# Tuning an antibody Fv against an ArsR family regulator

The target was an ArsR family transcriptional regulator from Desulfovibrionales. Its site spanned helices and adjoining loops, mixing exposed hydrophobic side chains with many acidic ones.

Target sequence: MKTKPLKTRIVEVFKNGELLNARAIHEIVMYDYPSENYCCIKTIEDHLKSLKAVGILNEEGSYIDDDGKLVSTYRISEYGLDKLHKAS

Starting Fv: VH: QVQLVQSGAEVKKPGASVKVSCKASGYSLDGLSIHWVRQAPGQGLEWMGYIKMLVDVIKYAQNFQDRVTMTRDTSISTAYMELSRLRSDDTAVYYCARRDPLRNINGMDYWGQGTTVTVSS VL: DIVMSQSPSSLSASVGDRVTITCKSSQSLYDSSYGKNRLAWYQQKPGKSPKLLIYWASRLHSGVPDRFSGSGSGTDFTLTISSLQPEDFATYYCQQSISLITFGQGTKLEIK

Modelled complex:
Amino acid sequence: MKTKPLKTRIVEVFKNGELLNARAIHEIVMYDYPSENYCCIKTIEDHLKSLKAVGILNEEGSYIDDDGKLVSTYRISEYGLDKLHKAS
Amino acid sequence: QVQLVQSGAEVKKPGASVKVSCKASGYSLDGLSIHWVRQAPGQGLEWMGYIKMLVDVIKYAQNFQDRVTMTRDTSISTAYMELSRLRSDDTAVYYCARRDPLRNINGMDYWGQGTTVTVSS
Amino acid sequence: DIVMSQSPSSLSASVGDRVTITCKSSQSLYDSSYGKNRLAWYQQKPGKSPKLLIYWASRLHSGVPDRFSGSGSGTDFTLTISSLQPEDFATYYCQQSISLITFGQGTKLEIK
């Protein structure tokens, strides 16, 4: 199976309305995208912020992890679900 | 709290299939993966693959890829592992395990009780 | 295809001893996204399911006694028990998760 662009795959990961953060997404996709320069936590965070900015994802929480880093948690919006439905 | 409860022991003949279940409770299915690990008598742990409960992701270990099928039924929070064309060296205890989907824990923090599968003629 | 090699395969030690178990991987386990190594340690007692001890090479899992510690980076990792107790009789496994999952072959610890 041909690997989709990472950003497209990230939107699909949310299709069932899951509440996810960048680390959970990384664990879901990392074995399909073995290049760590392409599929790293920083790139996934940037994609999540971009998807939020265009209204595909909603940020629904955040917490400070054991390393003192802010971790944002997201869910797909109704607009995002509509975009997924039309694209499939 | 979090529990993984597996189906009971099985005795099978060579050439048959076995399907082991693993019911998850006490946590949301968001991001959850269920790993399957087996252990033959006197041997070490052997990873077989994993399935994500809510996402289309299944990964199989290469040496099981043509004989293992992992499925799930999200309505009852249950994962399944089916191993076909059984041989006597498939005799083992089969475990399901999970890792925390949203925390930064990189390890399998909960394990099922194990399911003994015996393959003998 | 990451091979995980543990040494020794077995050992005997007395209560109170300091015990060291090593694990070597055929490739680096370093994950630059997290600045940490994708290495875990498990304890398994006879007839029981494995129990997570250490994750991210050196982080102690909740409820694990602090006599257990993990160290190392890259390809070389160590599990240490600072003062061996009778309940530590078990088999210990390392596990990598940088490229799918591979376990080491195990180290059986016997208490004299």
């Amino acid at each position: 199976m041909k690997t989709k662009p990472l950003k497209t795959r990230i939107v699909e990961v949310f299709k069932n309305g899951e509440l996810l953060n960048a680390r959970a997404i990384h664990e879901i996709v990392m074995y399909d995208y073995p290049s760590e320069n392409y599929c790293c936590i920083k790139t996934i965070e940037d994609h999540l912020k971009s998807l939020k900015a265009v209204g595909i994802l909603n940020e629904e929480g955040s917490y400070i992890d054991d390393d003192g880093k802010l971790v944002s948690t997201y869910r797909i919006s109704e607009y995002g679900l509509d975009k997924l439905h039309k694209a499939s | 709290q979090v529990q993984l409860v597996q189906s009971g022991a099985e005795v099978k003949k060579p050439g048959a299939s076995v399907k082991v279940s693993c019911k998850a409770s006490g946590y949301s299915l968001d991001g959850l993966s269920i790993h399957w690990v087996r252990q033959a008598p006197g041997q070490g742990l052997e990873w077989m693959g994993y399935i994500k409960m809510l996402v289309d992701v299944i990964k199989y270990a290469q040496n099981f890829q043509d004989r293992v099928t992992m499925t799930r039924d999200t309505s009852i929070s249950t994962a399944y592992m089916e191993l076909s064309r059984l041989r006597s060296d498939d005799t083992a205890v089969y475990y399901c395990a999970r890792r925390d989907p949203l925390r930064n824990i990189n390890g399998m923090d909960y394990w099922g009780q194990g399911t003994t599968v015996t393959v003998s003629s | 295809d990451i091979v995980m090699s543990q040494s020794p395969s077995s050992l005997s030690a007395s209560v109170g001893d300091r015990v060291t178990i090593t694990c070597k991987s055929s490739q680096s386990l370093y994950d630059s996204s997290y600045g940490k190594n994708r290495l875990a340690w498990y304890q398994q007692k006879p007839g029981k399911s494995p129990k997570l001890l250490i994750y991210w090479a050196s982080r102690l899992h909740s409820g694990v006694p602090d006599r257990f510690s993990g160290s190392g980076s890259g390809t070389d990792f160590t599990l240490t028990i600072s003062s061996l107790q009778p309940e530590d009789f078990a088999t210990y496994y390392c596990q990598q998760s940088i490229s799918l999952i591979t376990f080491g072959q195990g180290t059986k610890l016997e208490i004299k």

Binder residues are marked VH or VL, and unmarked residues belong to the target. Numbering is sequential along each chain. All structures and effects were computed, not measured, by comparing predicted interfaces.

At the start, CDR-H2 lay against V13, K15 and I28, CDR-H3 reached L20 and E27, CDR-L1 met H26 and I41, and CDR-L3 covered Y31. Each trial modified the best design so far, called the parent.

## 1. VL I98→R / VL I101→F

With VL I98→R / VL I101→F in CDR-L3, predicted affinity was higher, and both substitutions were kept. VL I98 had only grazed M30 and Y31, whereas arginine lay against E36 and formed a salt bridge. VL I101 had lacked a stable partner, but phenylalanine reached Y31. CDR-H3 also settled against A24 and E27. Charge pairing and aromatic packing may both have helped, but their effects were not separated.

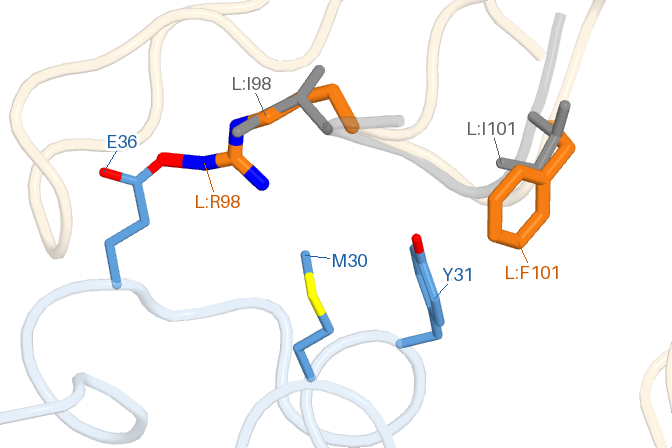
VL I98→R / VL I101→F near M30, Y31 and E36, with old side chains gray, new ones orange and target residues blue. In every panel, a dashed line is a polar contact in that particular model; the discussion ignores those that don't recur across predictions.

## 2. VH D30→W / VL L100→M

Combining VH D30→W in CDR-H1 with VL L100→M in CDR-L3 made predicted affinity much lower, so the parent stayed. Tryptophan preserved the packing on E18 and L19 and the hydrogen bond to the L19 backbone, while methionine still met Y31. Elsewhere, VL R98 lost its packing against E36, and VL D31 sat near that like charge. These modest shifts did not readily explain so large a loss.

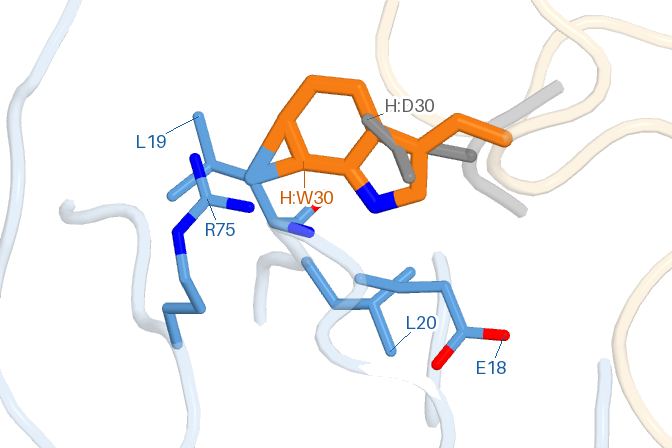
VH D30→W beside target E18, L19, L20 and R75.

## 3. VH K52→H / VH L54→G

The CDR-H2 pair VH K52→H / VH L54→G gave higher predicted affinity and entered the parent. Histidine rested on I28, as lysine had. Glycine retained the backbone hydrogen bond to N16 but gave up leucine's contact with E18. No new contact explained the gain, though a largely neutral ring may have suited hydrophobic I28 better than a charged lysine.

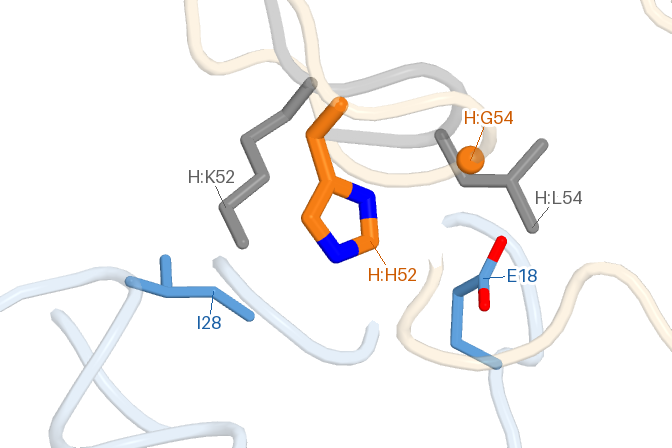
VH K52→H / VH L54→G with target E18 and I28.

## 4. VH R99→K / VL R59→K

Predicted affinity was about the same after VH R99→K / VL R59→K, and neither was kept. In CDR-H3, lysine maintained the salt bridge to E27. In CDR-L2, the shorter lysine lost arginine's bridges to D66 and D67, suggesting that these contributed little.

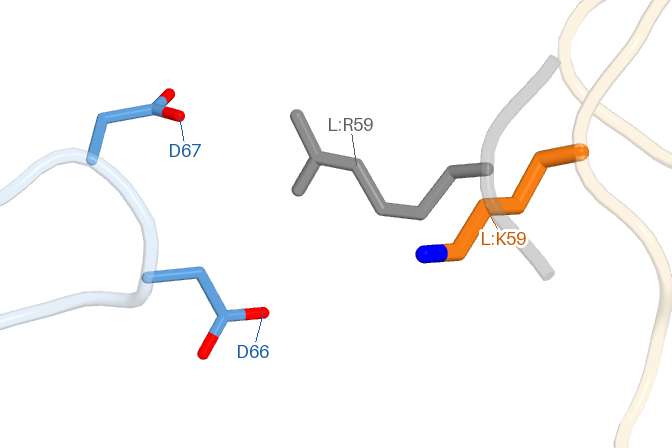
VL R59→K near target D66 and D67.

## 5. VH G54→L / VL R98→E

VH G54→L / VL R98→E left predicted affinity essentially unchanged, and the parent stood. The restored leucine touched E18 again. Glutamate lost the salt bridge to E36 and only brushed M30 and Y31, while CDR-L1 lost contacts with E36 and H26. Either the VL R98 bridge mattered little or the leucine offset its loss.

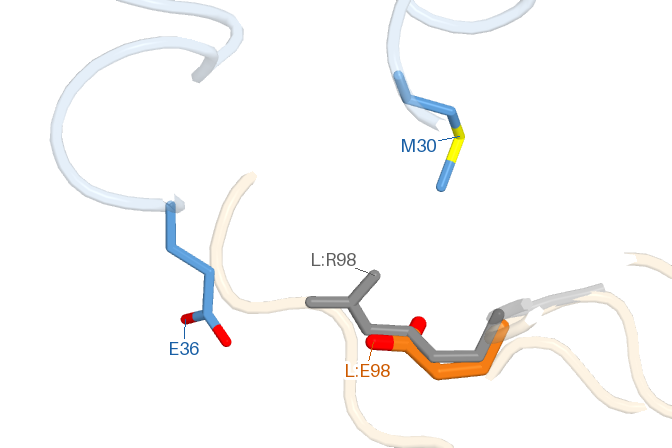
VL R98→E with target M30 and E36.

## 6. VL Y30→H

The CDR-L1 substitution VL Y30→H made no clear difference to predicted affinity and was dropped. Both rings merely skimmed E36, consistent with a peripheral position.

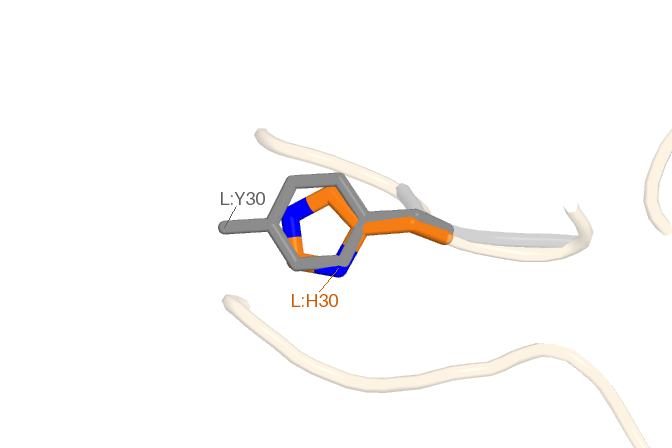
VL Y30→H, with no target residue close enough to be drawn.

## 7. VH D30→Y

With VH D30→Y, predicted affinity stayed level, and the parent was retained. Aspartate had contacted L19 and hydrogen-bonded to its backbone, but sat near acidic E18. Tyrosine gave up L19 and leaned on E18. Relief of charge repulsion may have balanced the lost bond.

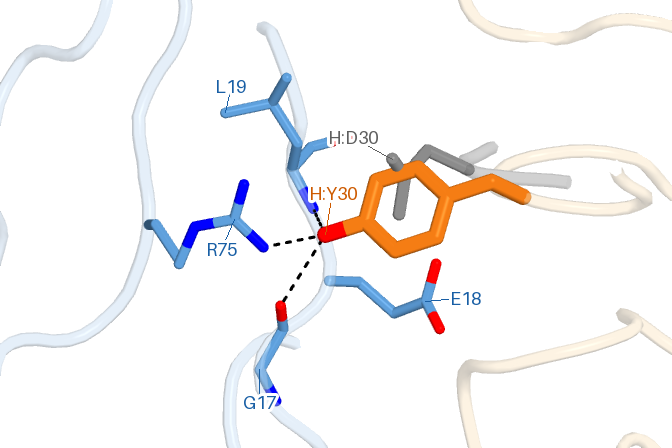
VH D30→Y among target G17, E18, L19 and R75.

## 8. VL S33→T / VL F101→M

VL S33→T / VL F101→M lowered predicted affinity and was discarded. In CDR-L1, serine had hydrogen-bonded to the I41 backbone. Threonine touched H26, C40 and I41 without that bond, perhaps because its methyl group displaced the hydroxyl. Methionine still met Y31, but CDR-H3 lost packing against L20, A24 and E27. Either substitution could have been responsible.

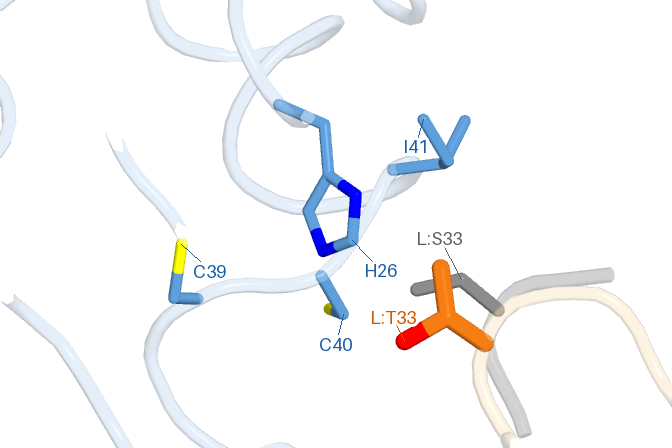
VL S33→T beside target H26, C39, C40 and I41.

## 9. VL S33→W / VL F101→M

Predicted affinity was lower with VL S33→W / VL F101→M, so the parent remained. Tryptophan lay against E36 and C40 instead of bonding to I41, and VL R98 lost its packing on E36. Methionine scarcely reached Y31. As in trial 8, losing the serine's bond could not be distinguished from losing the phenylalanine ring.

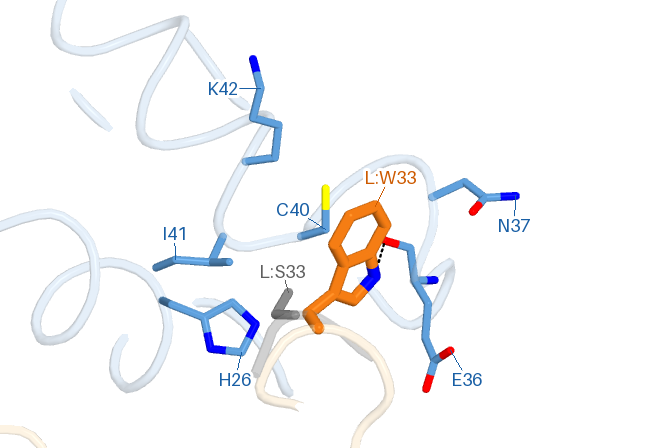
VL S33→W with target H26, E36, C40 and I41.

## 10. VH D30→W / VH Y50→F

The pair VH D30→W / VH Y50→F had lower predicted affinity and was set aside. Tryptophan found no lasting partner, giving up L19, and VH G31 lost its backbone hydrogen bond to E18. In CDR-H2, phenylalanine lacked tyrosine's light contacts with E27, I28 and Y31. Tryptophan at VH 30 had also accompanied the loss in trial 2, making it suspect, although it was not tested alone.

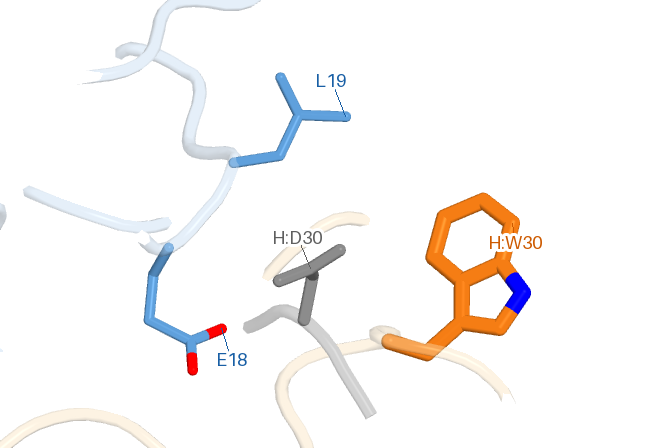
VH D30→W near target E18 and L19.

## 11. VH R99→Q

VH R99→Q in CDR-H3 produced higher predicted affinity and was carried forward. A hydrogen bond to E27 replaced the salt bridge. VH V57 gained contact with I28, while CDR-H1 lost both its repulsion from E18 and its bond to it, and VL Y34 left R23. Because VL R38 already paired with E27, a neutral donor may have fitted better than another positive charge. That would also fit lysine's lack of benefit in trial 4.

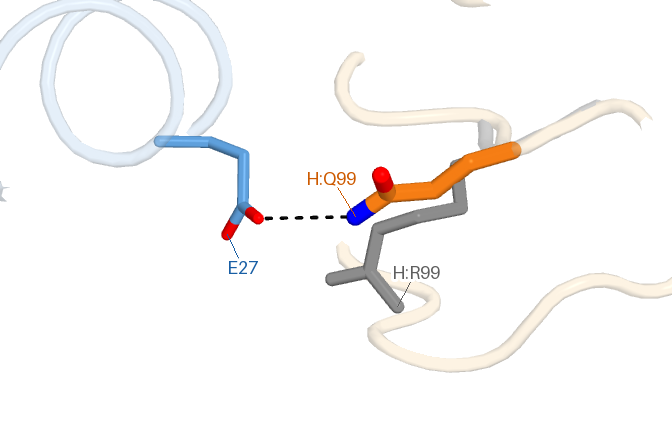
VH R99→Q beside target E27.

## 12. VH G31→N / VL Y34→D

After VH G31→N / VL Y34→D, predicted affinity was lower, and neither was adopted. Asparagine in CDR-H1 stayed marginal, like glycine. In CDR-L1, tyrosine had hydrogen-bonded to H26 and packed against H26 and I41. Aspartate traded this for a salt bridge to R23, and neighboring VL S33 shifted its packing from I41 to C40. The charge pair probably failed to replace the ring's fit.

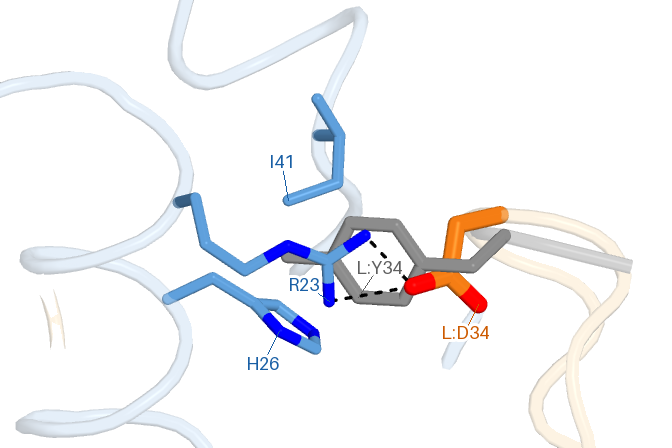
VL Y34→D with target R23, H26 and I41.

## 13. VH K59→R / VL R98→K

VH K59→R / VL R98→K roughly matched the parent in predicted affinity and was not kept. The salt bridges to D32 and E36 survived. Arginine in CDR-H2 added contact with Y31 and a hydrogen bond to the I28 backbone, but approached positive R9, while lysine lost packing on E36. Gains and costs may have cancelled.

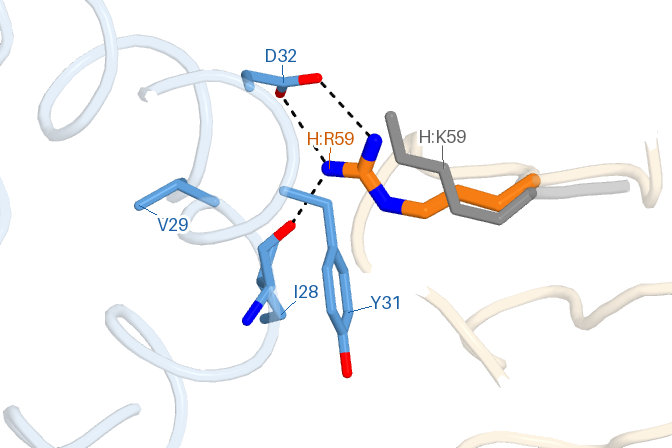
VH K59→R near target I28, V29, Y31 and D32.

## 14. VH N104→G

Predicted affinity held steady with VH N104→G in CDR-H3, leaving the parent in place. Glycine lost most of asparagine's contact with R23. VL Y34 packed there instead and VL Y55 hydrogen-bonded to D66, possibly compensating.

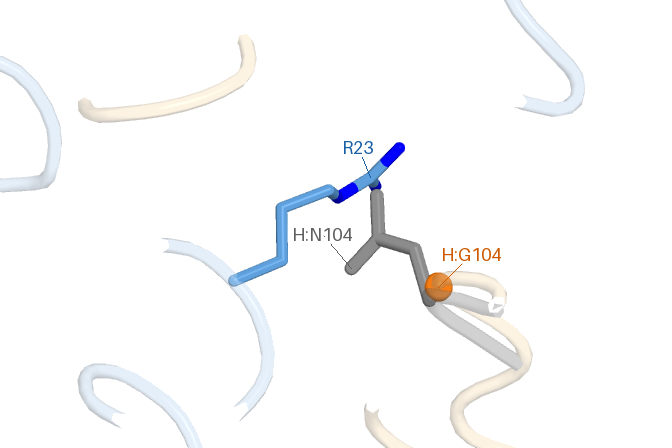
VH N104→G beside target R23.

## 15. VH D56→G / VL S33→I

VH D56→G / VL S33→I gave much lower predicted affinity and was rejected. In CDR-H2, glycine removed aspartate's packing and salt bridge with K15 and its hydrogen bond to N16. Isoleucine touched H26, C40 and I41 but had no hydroxyl for the I41 backbone. Losing polar anchors on both chains plausibly explained the size of the drop.

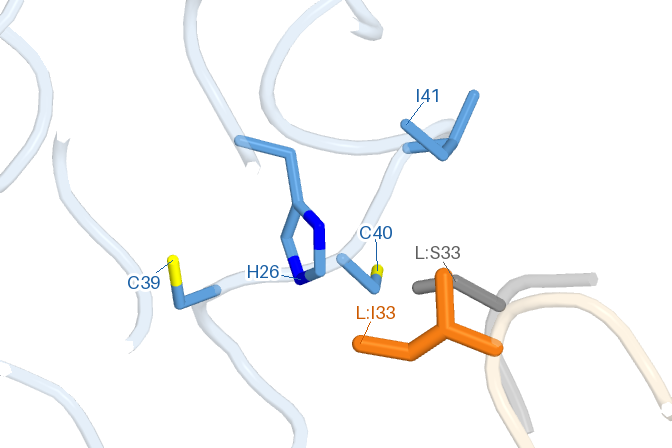
VL S33→I among target H26, C39, C40 and I41.

## Final design and target preferences

The best design came from trial 11, with much higher predicted affinity than the start and a confidently modelled interface. It carried VH K52→H / VH L54→G / VH R99→Q and VL I98→R / VL I101→F.

Final Fv: VH: QVQLVQSGAEVKKPGASVKVSCKASGYSLDGLSIHWVRQAPGQGLEWMGYIHMGVDVIKYAQNFQDRVTMTRDTSISTAYMELSRLRSDDTAVYYCARQDPLRNINGMDYWGQGTTVTVSS VL: DIVMSQSPSSLSASVGDRVTITCKSSQSLYDSSYGKNRLAWYQQKPGKSPKLLIYWASRLHSGVPDRFSGSGSGTDFTLTISSLQPEDFATYYCQQSRSLFTFGQGTKLEIK

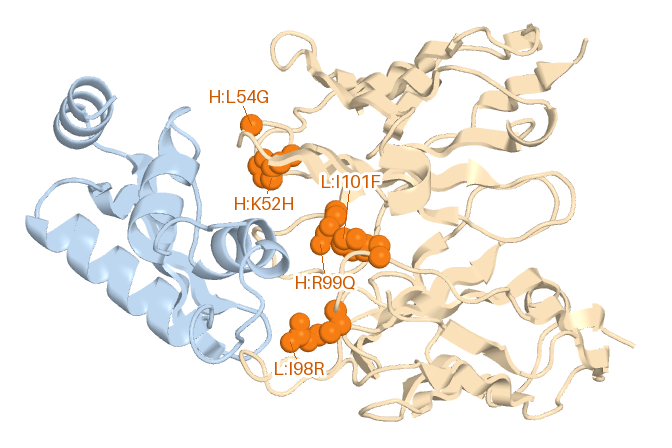
The final complex, with the target pale blue, the binder pale orange and side chains that differ from the start as orange spheres.

The predictions favored hydrophobic and aromatic cover for the helix bearing A24, I28 and Y31, supplied by VH H52, VH V55, VH V57, VH P101, VH L102, VL L100 and VL F101. At E27, they preferred neutral glutamine at VH 99 alongside positive VL R38, the only gain traced to a single substitution. Salt bridges from VL 59 and VL 98 to the acidic loops appeared more dispensable.

Paired substitutions suggested keeping a small hydroxyl at VL 33 for the I41 backbone, tyrosine at VL 34 for H26 and I41, and an acid at VH 56 for K15 and N16. The predictions disfavored designs with larger residues at VL 33, aspartate at VL 34, glycine at VH 56, methionine at VL 101 or tryptophan at VH 30.